The target is UPF0235 protein Pla110_34270 from Planctomycetaceae: MLLPTISDHPDGLILPLKVSPKAKRNGVTGIHDDQLKISVTAVPEKGKANLAVLKLLAKELSIARSQLEILRGDTSPQKQVLLRNISRDELESQLTSLLQE

The starting antibody Fv, numbered sequentially along each chain: VH: EVQLQQFGAELVKPGASVKISCKASGYTFKSYGIDWVKQSHGKSLEWIGDIIILIDDTVYNQKFKGKATLTVDKSSSTAYMELRSLTSEDTAIYYCARLANGTLDHWGQGTSVTVSS VL: DIVMTQSPSSLSVSAGEKVTMSCKSSQSLFYSKYNKNYLAWYQQKPGQPPKLLISGASTRASGVPDRFTGSGSGTDFTLTISSVQAEDLAVYYCQNRTAYSGTFGAGTKLELK

Predicted structure:
């Protein structure tokens, strides 16, 4: 199964994203260059797209929004998101289920 | 099997620099961090710093800023630490270790650095 | 920043005895939001690199025997060996490892009588 490249971090796990703002739909759309592809309908201004991305991830991964933090790429389509309090095995399991759709 | 290969010994003069290597195998190199740890003879462990390879993020213990520089070569799965302006206080064993689940779950065998005139 | 204090500095016990050792931090290592203590224990045998024993204050690493138990929370942590074996002769270190810190304690040396 092809998954994005997840990295360990002292505080949790890093999930790399490729984000398309101003899309027609919110959703996980696949993998690009070992990154999880995310589209959001929100505009890329004043953190609106970032909030939409974190909300979508929390929903799709069945975790609390407070477990998520953008580490890198606040103003970039390429983002590195820290996930706290989730094991690598659980995250990979969730992503596998999500990407089989 | 996860392995971190370090080579055994460096004898160097005061004022010089040394660059020691840590070759990783048995896992996806950029999916984990690498920590570096100093142990002077008969003494405790000191954390030098880390590199989170996926995001090219390096954090140093303040004590080692200006002394140590941490780098990686992703194509060879090798981490490096350069120690500069060596003094007798830098004589120690230097370990690399893999950062996983917030801990150092696999360690290299260490490189002994001896600084003598 | 964080000071990690281990005691005693050394212990001498007979094989089969129960051993406890302490690790105290100058600040709480407990992150209540995720119910997690940022505390690990390592074993270092003579001539060897350290080996991970316990993560998150109380979770054994893979392959670590049941006789090793980590406990405590906040600022006070304990490593217990329920029945010491000859192969347990080592120095034991606690570590606080966060995004910006990786402080080790000074270690507790375990010897057999």
């Amino acid at each position: 199964m092809l998954l994005p490249t997840i990295s360990d971090h002292p505080d949790g796990l890093i999930l790399p994203l490729k984000v398309s703002p101003k899309a027609k739909r919110n959703g996980v759309t696949g993998i690009h260059d070992d990154q999880l592809k995310i589209s959001v309908t929100a505009v890329p201004e004043k953190g609106k797209a970032n909030l939409a991305v974190l909300k979508l991830l929390a929903k799709e991964l069945s975790i609390a929004r407070s477990q998520l933090e953008i580490l890198r790429g606040d103003t970039s389509p390429q983002k590195q998101v820290l996930l706290r309090n989730i094991s690598r095995d659980e995250l990979e399991s969730q992503l596998t289920s999500l990407l089989q759709e | 099997e996860v392995q971190l290969q370090q080579f055994g010994a460096e004898l160097v003069k005061p004022g010089a620099s040394v660059k020691i290597s840590c070759k990783a195998s048995g896992y996806t190199f950029k999916s984990y961090g690498i920590d570096w740890v100093k142990q002077s003879h008969g003494k405790s462990l000191e954390w030098i710093g880390d590199i989170i390879i996926l995001i090219d993020d390096t954090v140093y213990n303040q004590k080692f800023k200006g002394k140590a520089t941490l780098t990686v070569d992703k194509s060879s799965s090798t981490a490096y630490m350069e120690l500069r302006s060596l003094t007798s206080e830098d004589t120690a064993i230097y370990y690399c270790a893999r950062l996983a689940n917030g801990t150092l779950d696999h360690w290299g065998q260490g490189t002994s650095v001896t600084v003598s005139s | 920043d964080i000071v990690m204090t281990q005691s005693p500095s050394s212990l001498s016990v007979s094989a089969g005895e129960k051993v406890t050792m302490s690790c105290k931090s100058s600040q709480s290592l407990f992150y209540s939001k995720y119910n997690k203590n940022y505390l690990a224990w390592y074993q270092q045998k003579p001539g060897q690199p350290p080996k991970l024993l316990i993560s998150g204050a109380s979770t054994r690493a893979s392959g670590v025997p049941d006789r090793f138990t980590g406990s405590g929370s906040g600022t006070d942590f304990t490593l217990t060996i329920s029945s010491v074996q000859a192969e347990d002769l080592a120095v034991y270190y606690c570590q606080n490892r966060t995004a910006y810190s990786g402080t080790f304690g000074a270690g507790t040396k375990l010897e057999l009588k």

All structures and binding outcomes here are computed, not measured.

The first round pairs heavy-chain S31R in CDR-H1 with heavy-chain L54I in CDR-H2, and is predicted to underperform the starting design. Heavy-chain Ser31 hydrogen-bonds to the backbone of target Ile6. Arginine gives that up and reaches a salt bridge with target Glu92, but also brings its positive charge near target Arg88. Heavy-chain Ile54 adds packing against target Ile14, while heavy-chain Lys30 loses its salt bridge to target Asp34. The lost bonds and like charges may outweigh the gains, and the starting design remains the current lead.

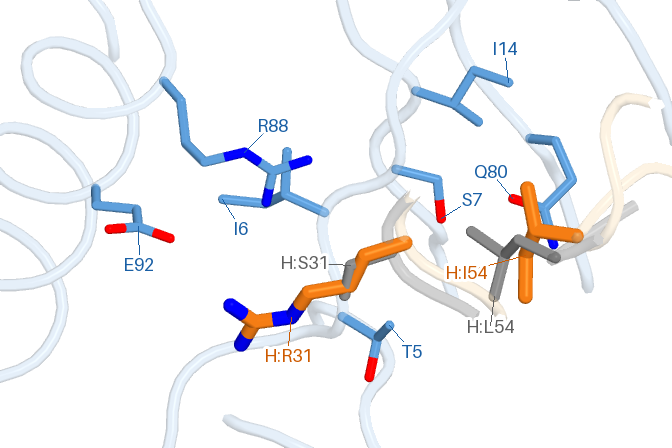
Heavy-chain S31R and L54I, with old side chains in gray, new ones in orange, and target residues including Ile6, Ile14, Arg88 and Glu92 in blue. In every panel, a dashed line is a polar contact in that particular model; the discussion ignores those that don't recur across predictions.

After heavy-chain L54V and light-chain K36R in CDR-L1, predicted affinity is sharply reduced. Valine still rests against target Ser7, while arginine loses the lysine's faint contact with target Pro10. Heavy-chain Lys30 lets go of target Thr5 and Asp34, and heavy-chain Ser31 loses its bond to target Ile6. The pair seems to unsettle CDR-H1, though neither change lies in it.

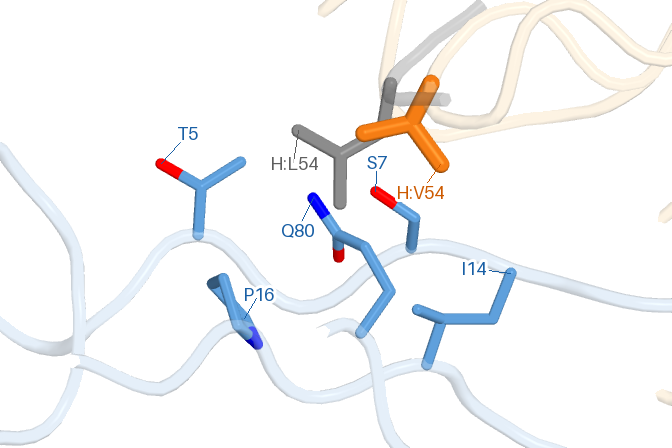
Heavy-chain L54V beside target Thr5, Ser7, Ile14, Pro16 and Gln80.

Heavy-chain S31L with heavy-chain D50S in CDR-H2 is a probable large impairment to modelled binding. Leucine keeps the main-chain hydrogen bonds to target Asp8 and Arg88 but has no hydroxyl to offer target Ile6. Heavy-chain Ser50 loses the aspartate's marginal contact with target Pro10. Heavy-chain Lys30 again disengages, and heavy-chain Tyr32 comes off target Arg88. New contacts elsewhere with target Pro10 and Asp11 apparently do not compensate.

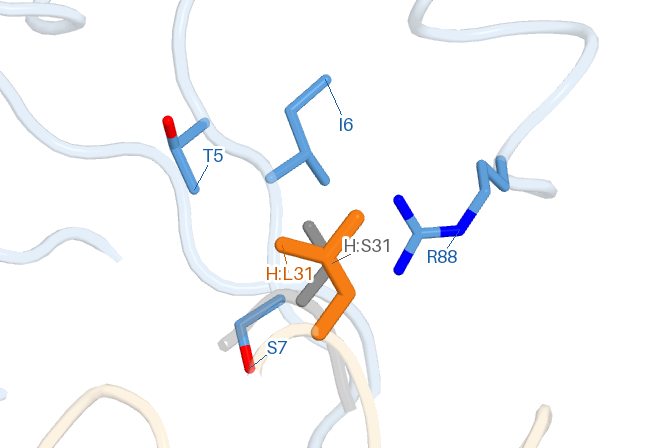
Heavy-chain S31L beside target Thr5, Ile6, Ser7 and Arg88.

With the current lead as the baseline, heavy-chain Y32L in CDR-H1 plus light-chain A99S in CDR-L3 greatly lowers expected affinity. In the lead, the tyrosine lies against target Asp8 and Arg88, and the alanine grazes target His9, Pro10 and Asp11. The variant cannot be placed reliably on the target, so there are no new contacts to explain the result.

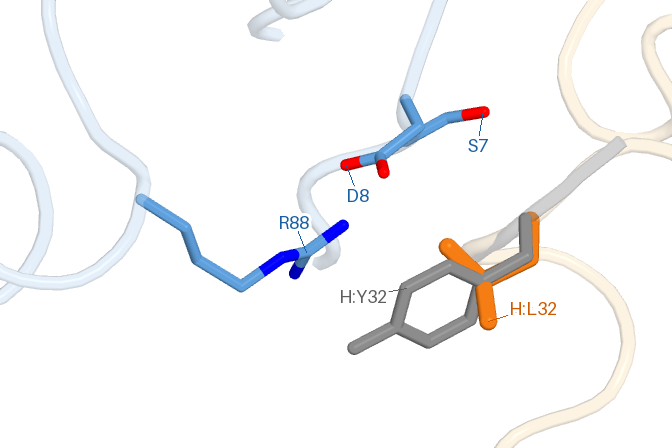
Heavy-chain Y32L with target Ser7, Asp8 and Arg88.

Heavy-chain Y32A alone is predicted to roughly match the current lead. Alanine only brushes target Ser7 and Asp8, giving up the ring's packing. Heavy-chain Lys30 also loses its contacts, and heavy-chain Ser31 its bond to target Ile6. The contacts do not explain why this costs so little, but the result suggests that losing the ring is not enough to account for the previous round. The change is not kept.

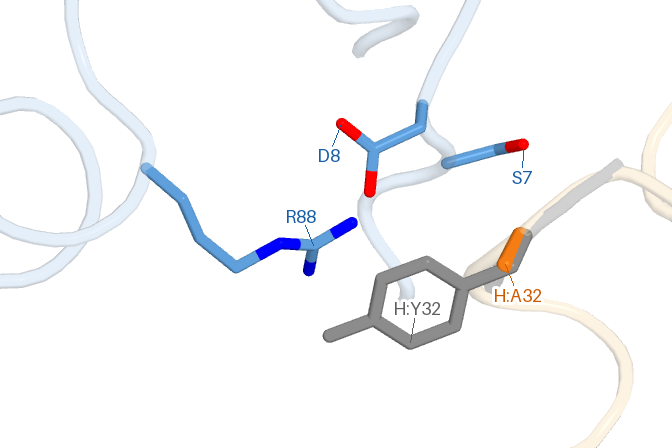
Heavy-chain Y32A with target Ser7, Asp8 and Arg88.

After heavy-chain D57E in CDR-H2 and heavy-chain L99M in CDR-H3, predicted affinity is improved. Where leucine meets only target Pro10, the longer, flexible methionine lies along target Asp8, His9 and Pro10, and heavy-chain Ile52 gains contact with that histidine. Glutamate trades the aspartate's salt bridge to target Arg72 for glancing contacts in this model. Broader coverage of the target loop is the likelier cause, although neither change is tested alone. Both carry forward into the new lead.

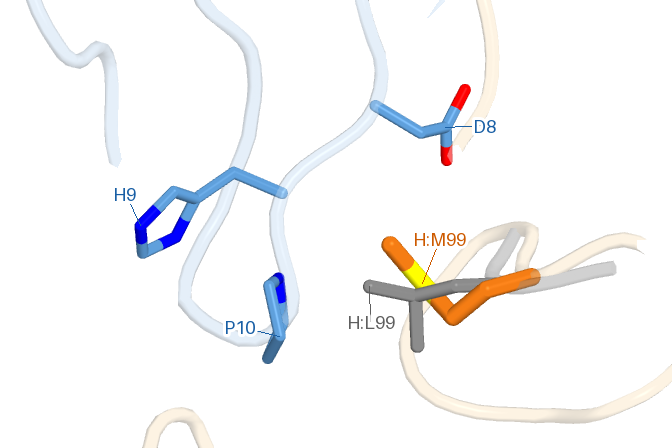
Heavy-chain L99M beside target Asp8, His9 and Pro10.

Heavy-chain A100S in CDR-H3 with light-chain A99L probably impairs binding, and by a wide predicted margin. Both alanines make only slight contact in the lead. Serine now hydrogen-bonds to target Asp8, and leucine presses against target His9 and Pro10. These apparent gains do not explain the decline.

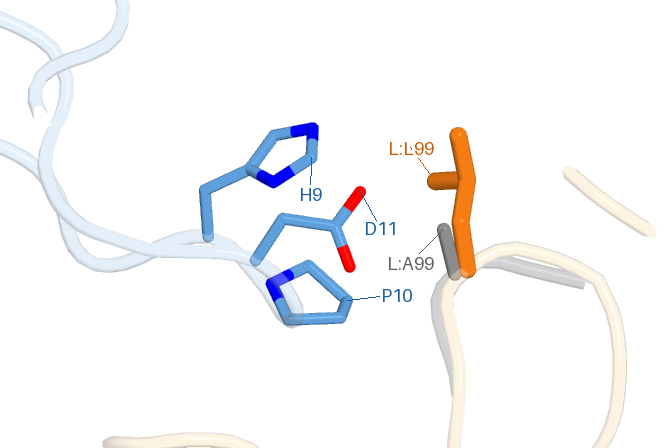
Light-chain A99L beside target His9, Pro10 and Asp11.

Relative to the current lead, heavy-chain S31T with light-chain K33R in CDR-L1 lowers computed affinity. Threonine retains a hydroxyl, yet it rests against target Ile6 without making serine's hydrogen bond, perhaps because its extra methyl group alters the fit. Heavy-chain Ile52 also leaves target His9. On the light chain, arginine skims target Asn85 and avoids the lysine's closeness to positively charged target Arg84, but any relief does not rescue the pair.

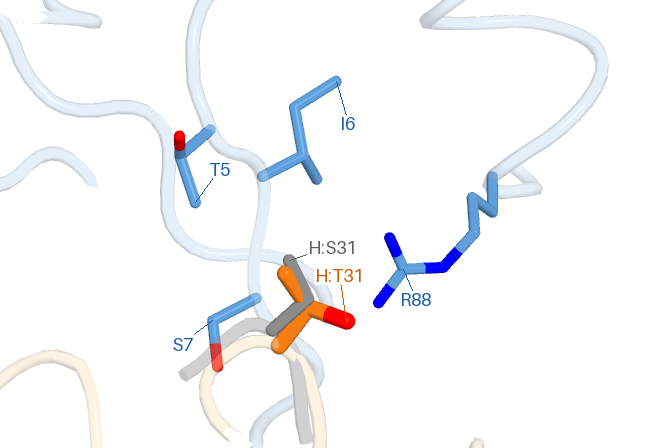
Heavy-chain S31T beside target Thr5, Ile6, Ser7 and Arg88.

Heavy-chain I55Y in CDR-H2 is predicted to underperform the current lead. Both side chains sit against target Ile14 and Gln80, but with tyrosine the main-chain hydrogen bond to target Arg72 disappears, as does the salt bridge from heavy-chain Lys30. The bulkier ring may shift the loop unfavorably, despite new contacts elsewhere with target Thr5 and Asn85.

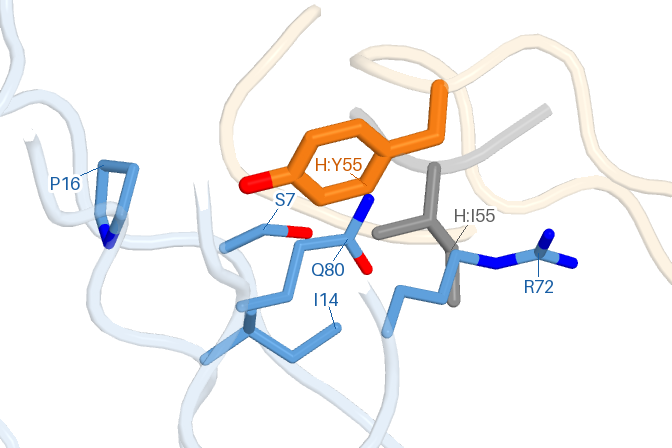
Heavy-chain I55Y among target Ser7, Ile14, Pro16, Arg72 and Gln80.

Expected affinity after heavy-chain L54S and light-chain A99S is reduced. Heavy-chain Leu54 covers target Ser7 and Ile14 in the lead, and the small, polar serine hardly reaches them. Light-chain Ser99 gains packing with target Pro10 and a hydrogen bond to target Asp11, but CDR-H1 loses contacts with target Thr5, Asp34 and Arg88. Leucine's shape may help seat this side of the interface, since isoleucine and valine also appear in weaker designs, though always alongside a second change.

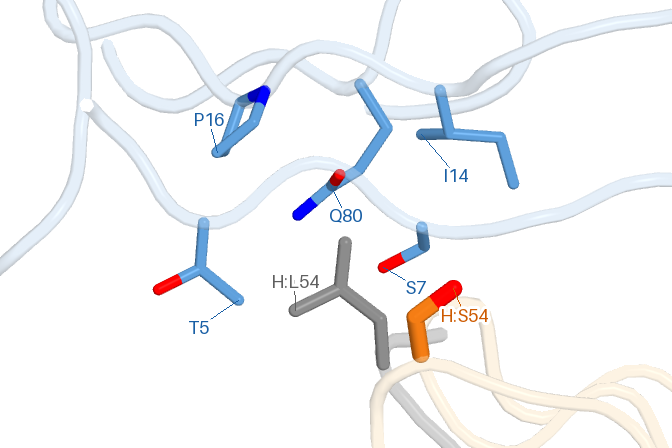
Heavy-chain L54S beside target Thr5, Ser7, Ile14, Pro16 and Gln80.

Heavy-chain S31Y on its own is a probable major impairment to predicted binding. Tyrosine leans on target Thr5, and its main chain bonds to target Ser7, Asp8 and Arg88, but the hydrogen bond to target Ile6 is gone. With no second change to share the blame, this suggests that a small hydroxyl side chain suits the site better than added surface does.

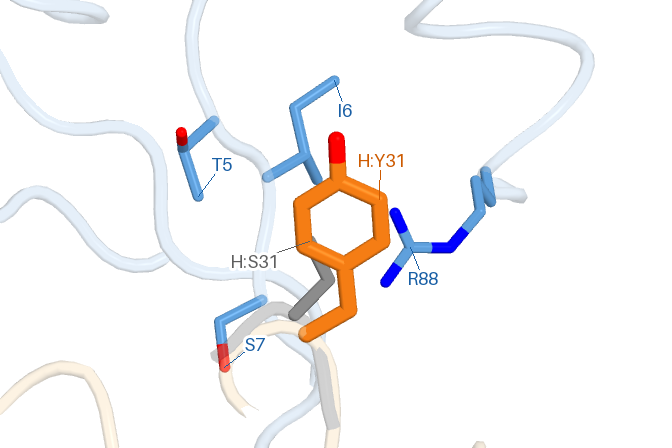
Heavy-chain S31Y beside target Thr5, Ile6, Ser7 and Arg88.

Taking the current lead as the baseline, heavy-chain I55D lowers predicted affinity steeply. No dependable binding arrangement emerges. Isoleucine lies against target Ile14 and Gln80, so a plausible reading is that a charged carboxylate is costly to bury on this partly nonpolar strand surface, even with target Arg72 nearby.

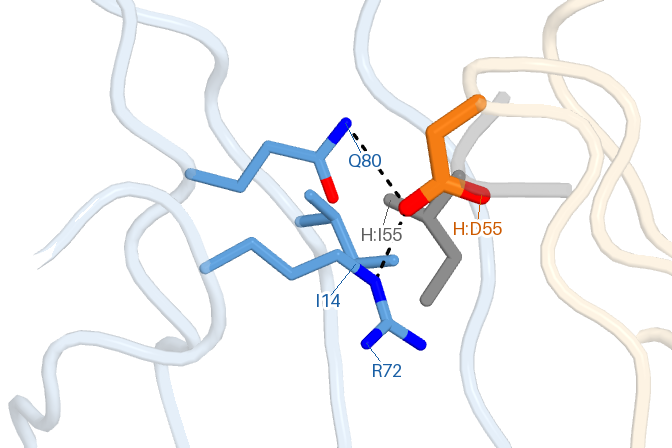
Heavy-chain I55D with target Ile14, Arg72 and Gln80.

Light-chain Y34R in CDR-L1 together with light-chain A99G is predicted to fall far short of the current lead. The tyrosine contacts target Asp11 and Arg84 and hydrogen-bonds to the latter. Arginine forms a salt bridge with target Asp11, but loses that hydrogen bond and sets a positive charge beside target Arg84. Glycine adds a main-chain bond to target Asp11. Charge repulsion, a looser CDR-L3 or both could be responsible.

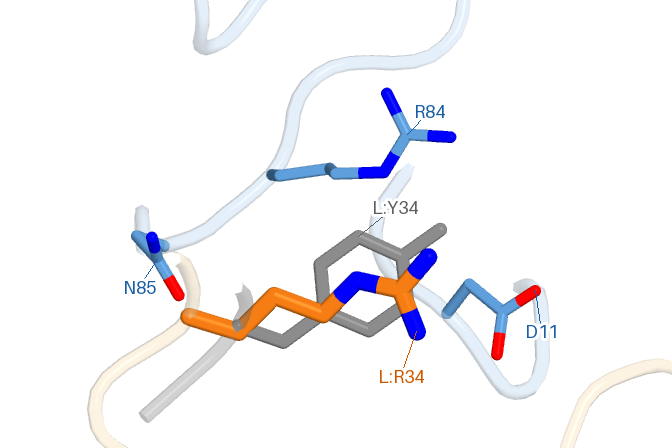
Light-chain Y34R beside target Asp11, Arg84 and Asn85.

After heavy-chain S31N and heavy-chain A100T, modelled affinity is greatly reduced. Asparagine is polar and keeps the main-chain bonds, yet like every other replacement for this serine it misses the hydrogen bond to target Ile6. Threonine packs more closely against target Asp8 than alanine does. A poorer fit at heavy-chain position 31 would agree with earlier rounds, though enlarging heavy-chain Ala100 may contribute.

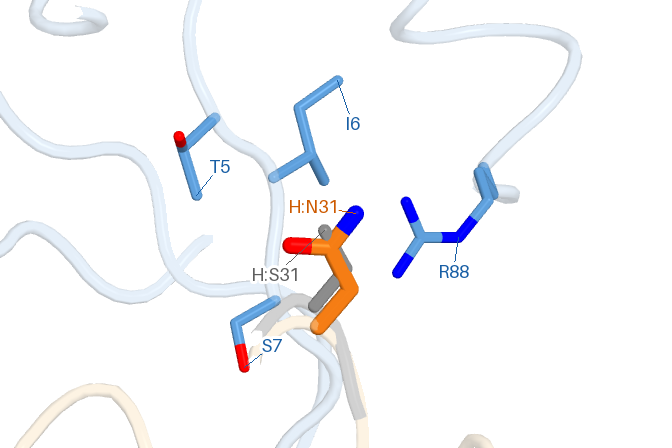
Heavy-chain S31N beside target Thr5, Ile6, Ser7 and Arg88.

Heavy-chain G33L in CDR-H1 is a probable improvement in predicted binding. Glycine makes no consistent contact, whereas leucine reaches target Asp8 and Pro10, and heavy-chain Leu54 picks up target Thr5. Filling space beside the target loop with a nonpolar side chain appears to outweigh the losses: the heavy-chain Lys30 salt bridge, heavy-chain Ile52 against target His9, and heavy-chain Ile55 against target Ile14. This design becomes the current lead.

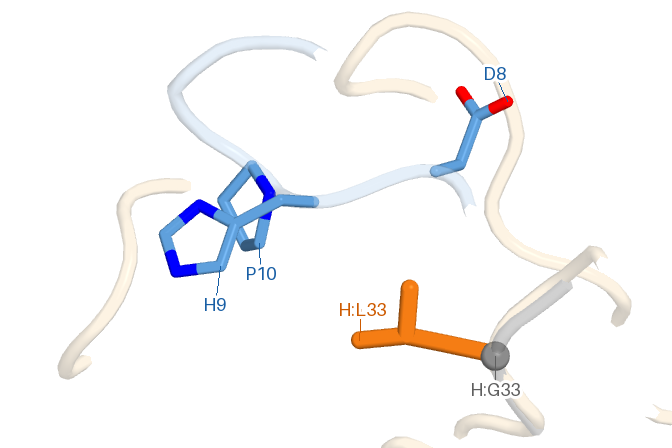
Heavy-chain G33L beside target Asp8, His9 and Pro10.

Against that baseline, heavy-chain Y32F with light-chain A99G lowers expected affinity. Phenylalanine preserves the packing with target Asp8 and Arg88 but cannot make the hydrogen bond that tyrosine now forms with that arginine. Glycine weakens the alanine's contact with target Pro10. Either loss could matter, and the earlier tolerance of heavy-chain Y32A cautions against blaming the hydroxyl alone.

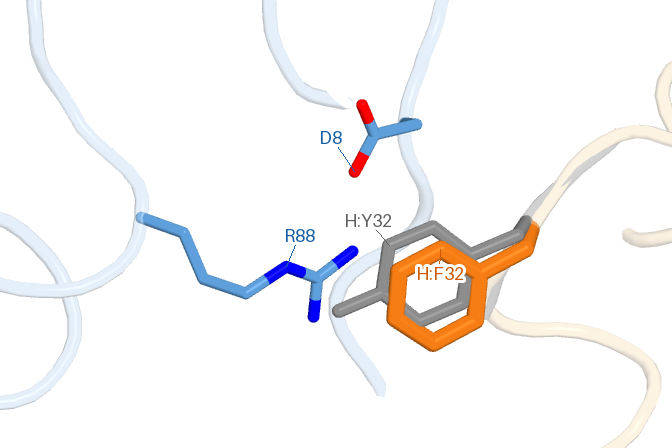
Heavy-chain Y32F beside target Asp8 and Arg88.

The best design overall carries heavy-chain G33L, D57E and L99M, has a confidently modelled interface, and is predicted to bind far better than the start: VH: EVQLQQFGAELVKPGASVKISCKASGYTFKSYLIDWVKQSHGKSLEWIGDIIILIDETVYNQKFKGKATLTVDKSSSTAYMELRSLTSEDTAIYYCARMANGTLDHWGQGTSVTVSS VL: DIVMTQSPSSLSVSAGEKVTMSCKSSQSLFYSKYNKNYLAWYQQKPGQPPKLLISGASTRASGVPDRFTGSGSGTDFTLTISSVQAEDLAVYYCQNRTAYSGTFGAGTKLELK

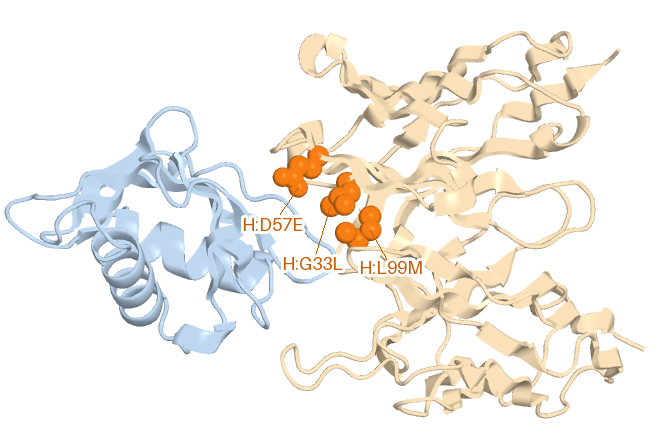
The whole final complex, with the target in pale blue, the binder in pale orange and the side chains that differ from the start as orange spheres.

The predictions chiefly favor nonpolar coverage of the target loop from Asp8 to Pro10. Heavy-chain Leu33 supplies it and is the only gain traced to a single change. Heavy-chain Met99 covers the same loop but shares its credit with heavy-chain Glu57, which does form a salt bridge to target Arg72 in the final model. Hydrogen bonds surround this packing: heavy-chain Ser31 to target Ile6, Asp8 and Arg88, heavy-chain Asn101 to target Asp8, and light-chain Lys36 and Tyr38 to target Pro10 and Asp11, respectively.

Single changes support keeping the small, polar heavy-chain Ser31 and the aliphatic heavy-chain Ile55. Paired changes give weaker support for heavy-chain Leu54, for light-chain Tyr34 against target Arg84, and for alanine at heavy-chain 100 and light-chain 99. The salt bridge to target Asp34 looks dispensable, and the evidence on heavy-chain Tyr32 is mixed. The predictions favor avoiding larger side chains at heavy-chain 31, aromatic bulk or negative charge at heavy-chain 55 and, more tentatively, new positive charge beside target Arg84 or Arg88, even when it brings a salt bridge with it.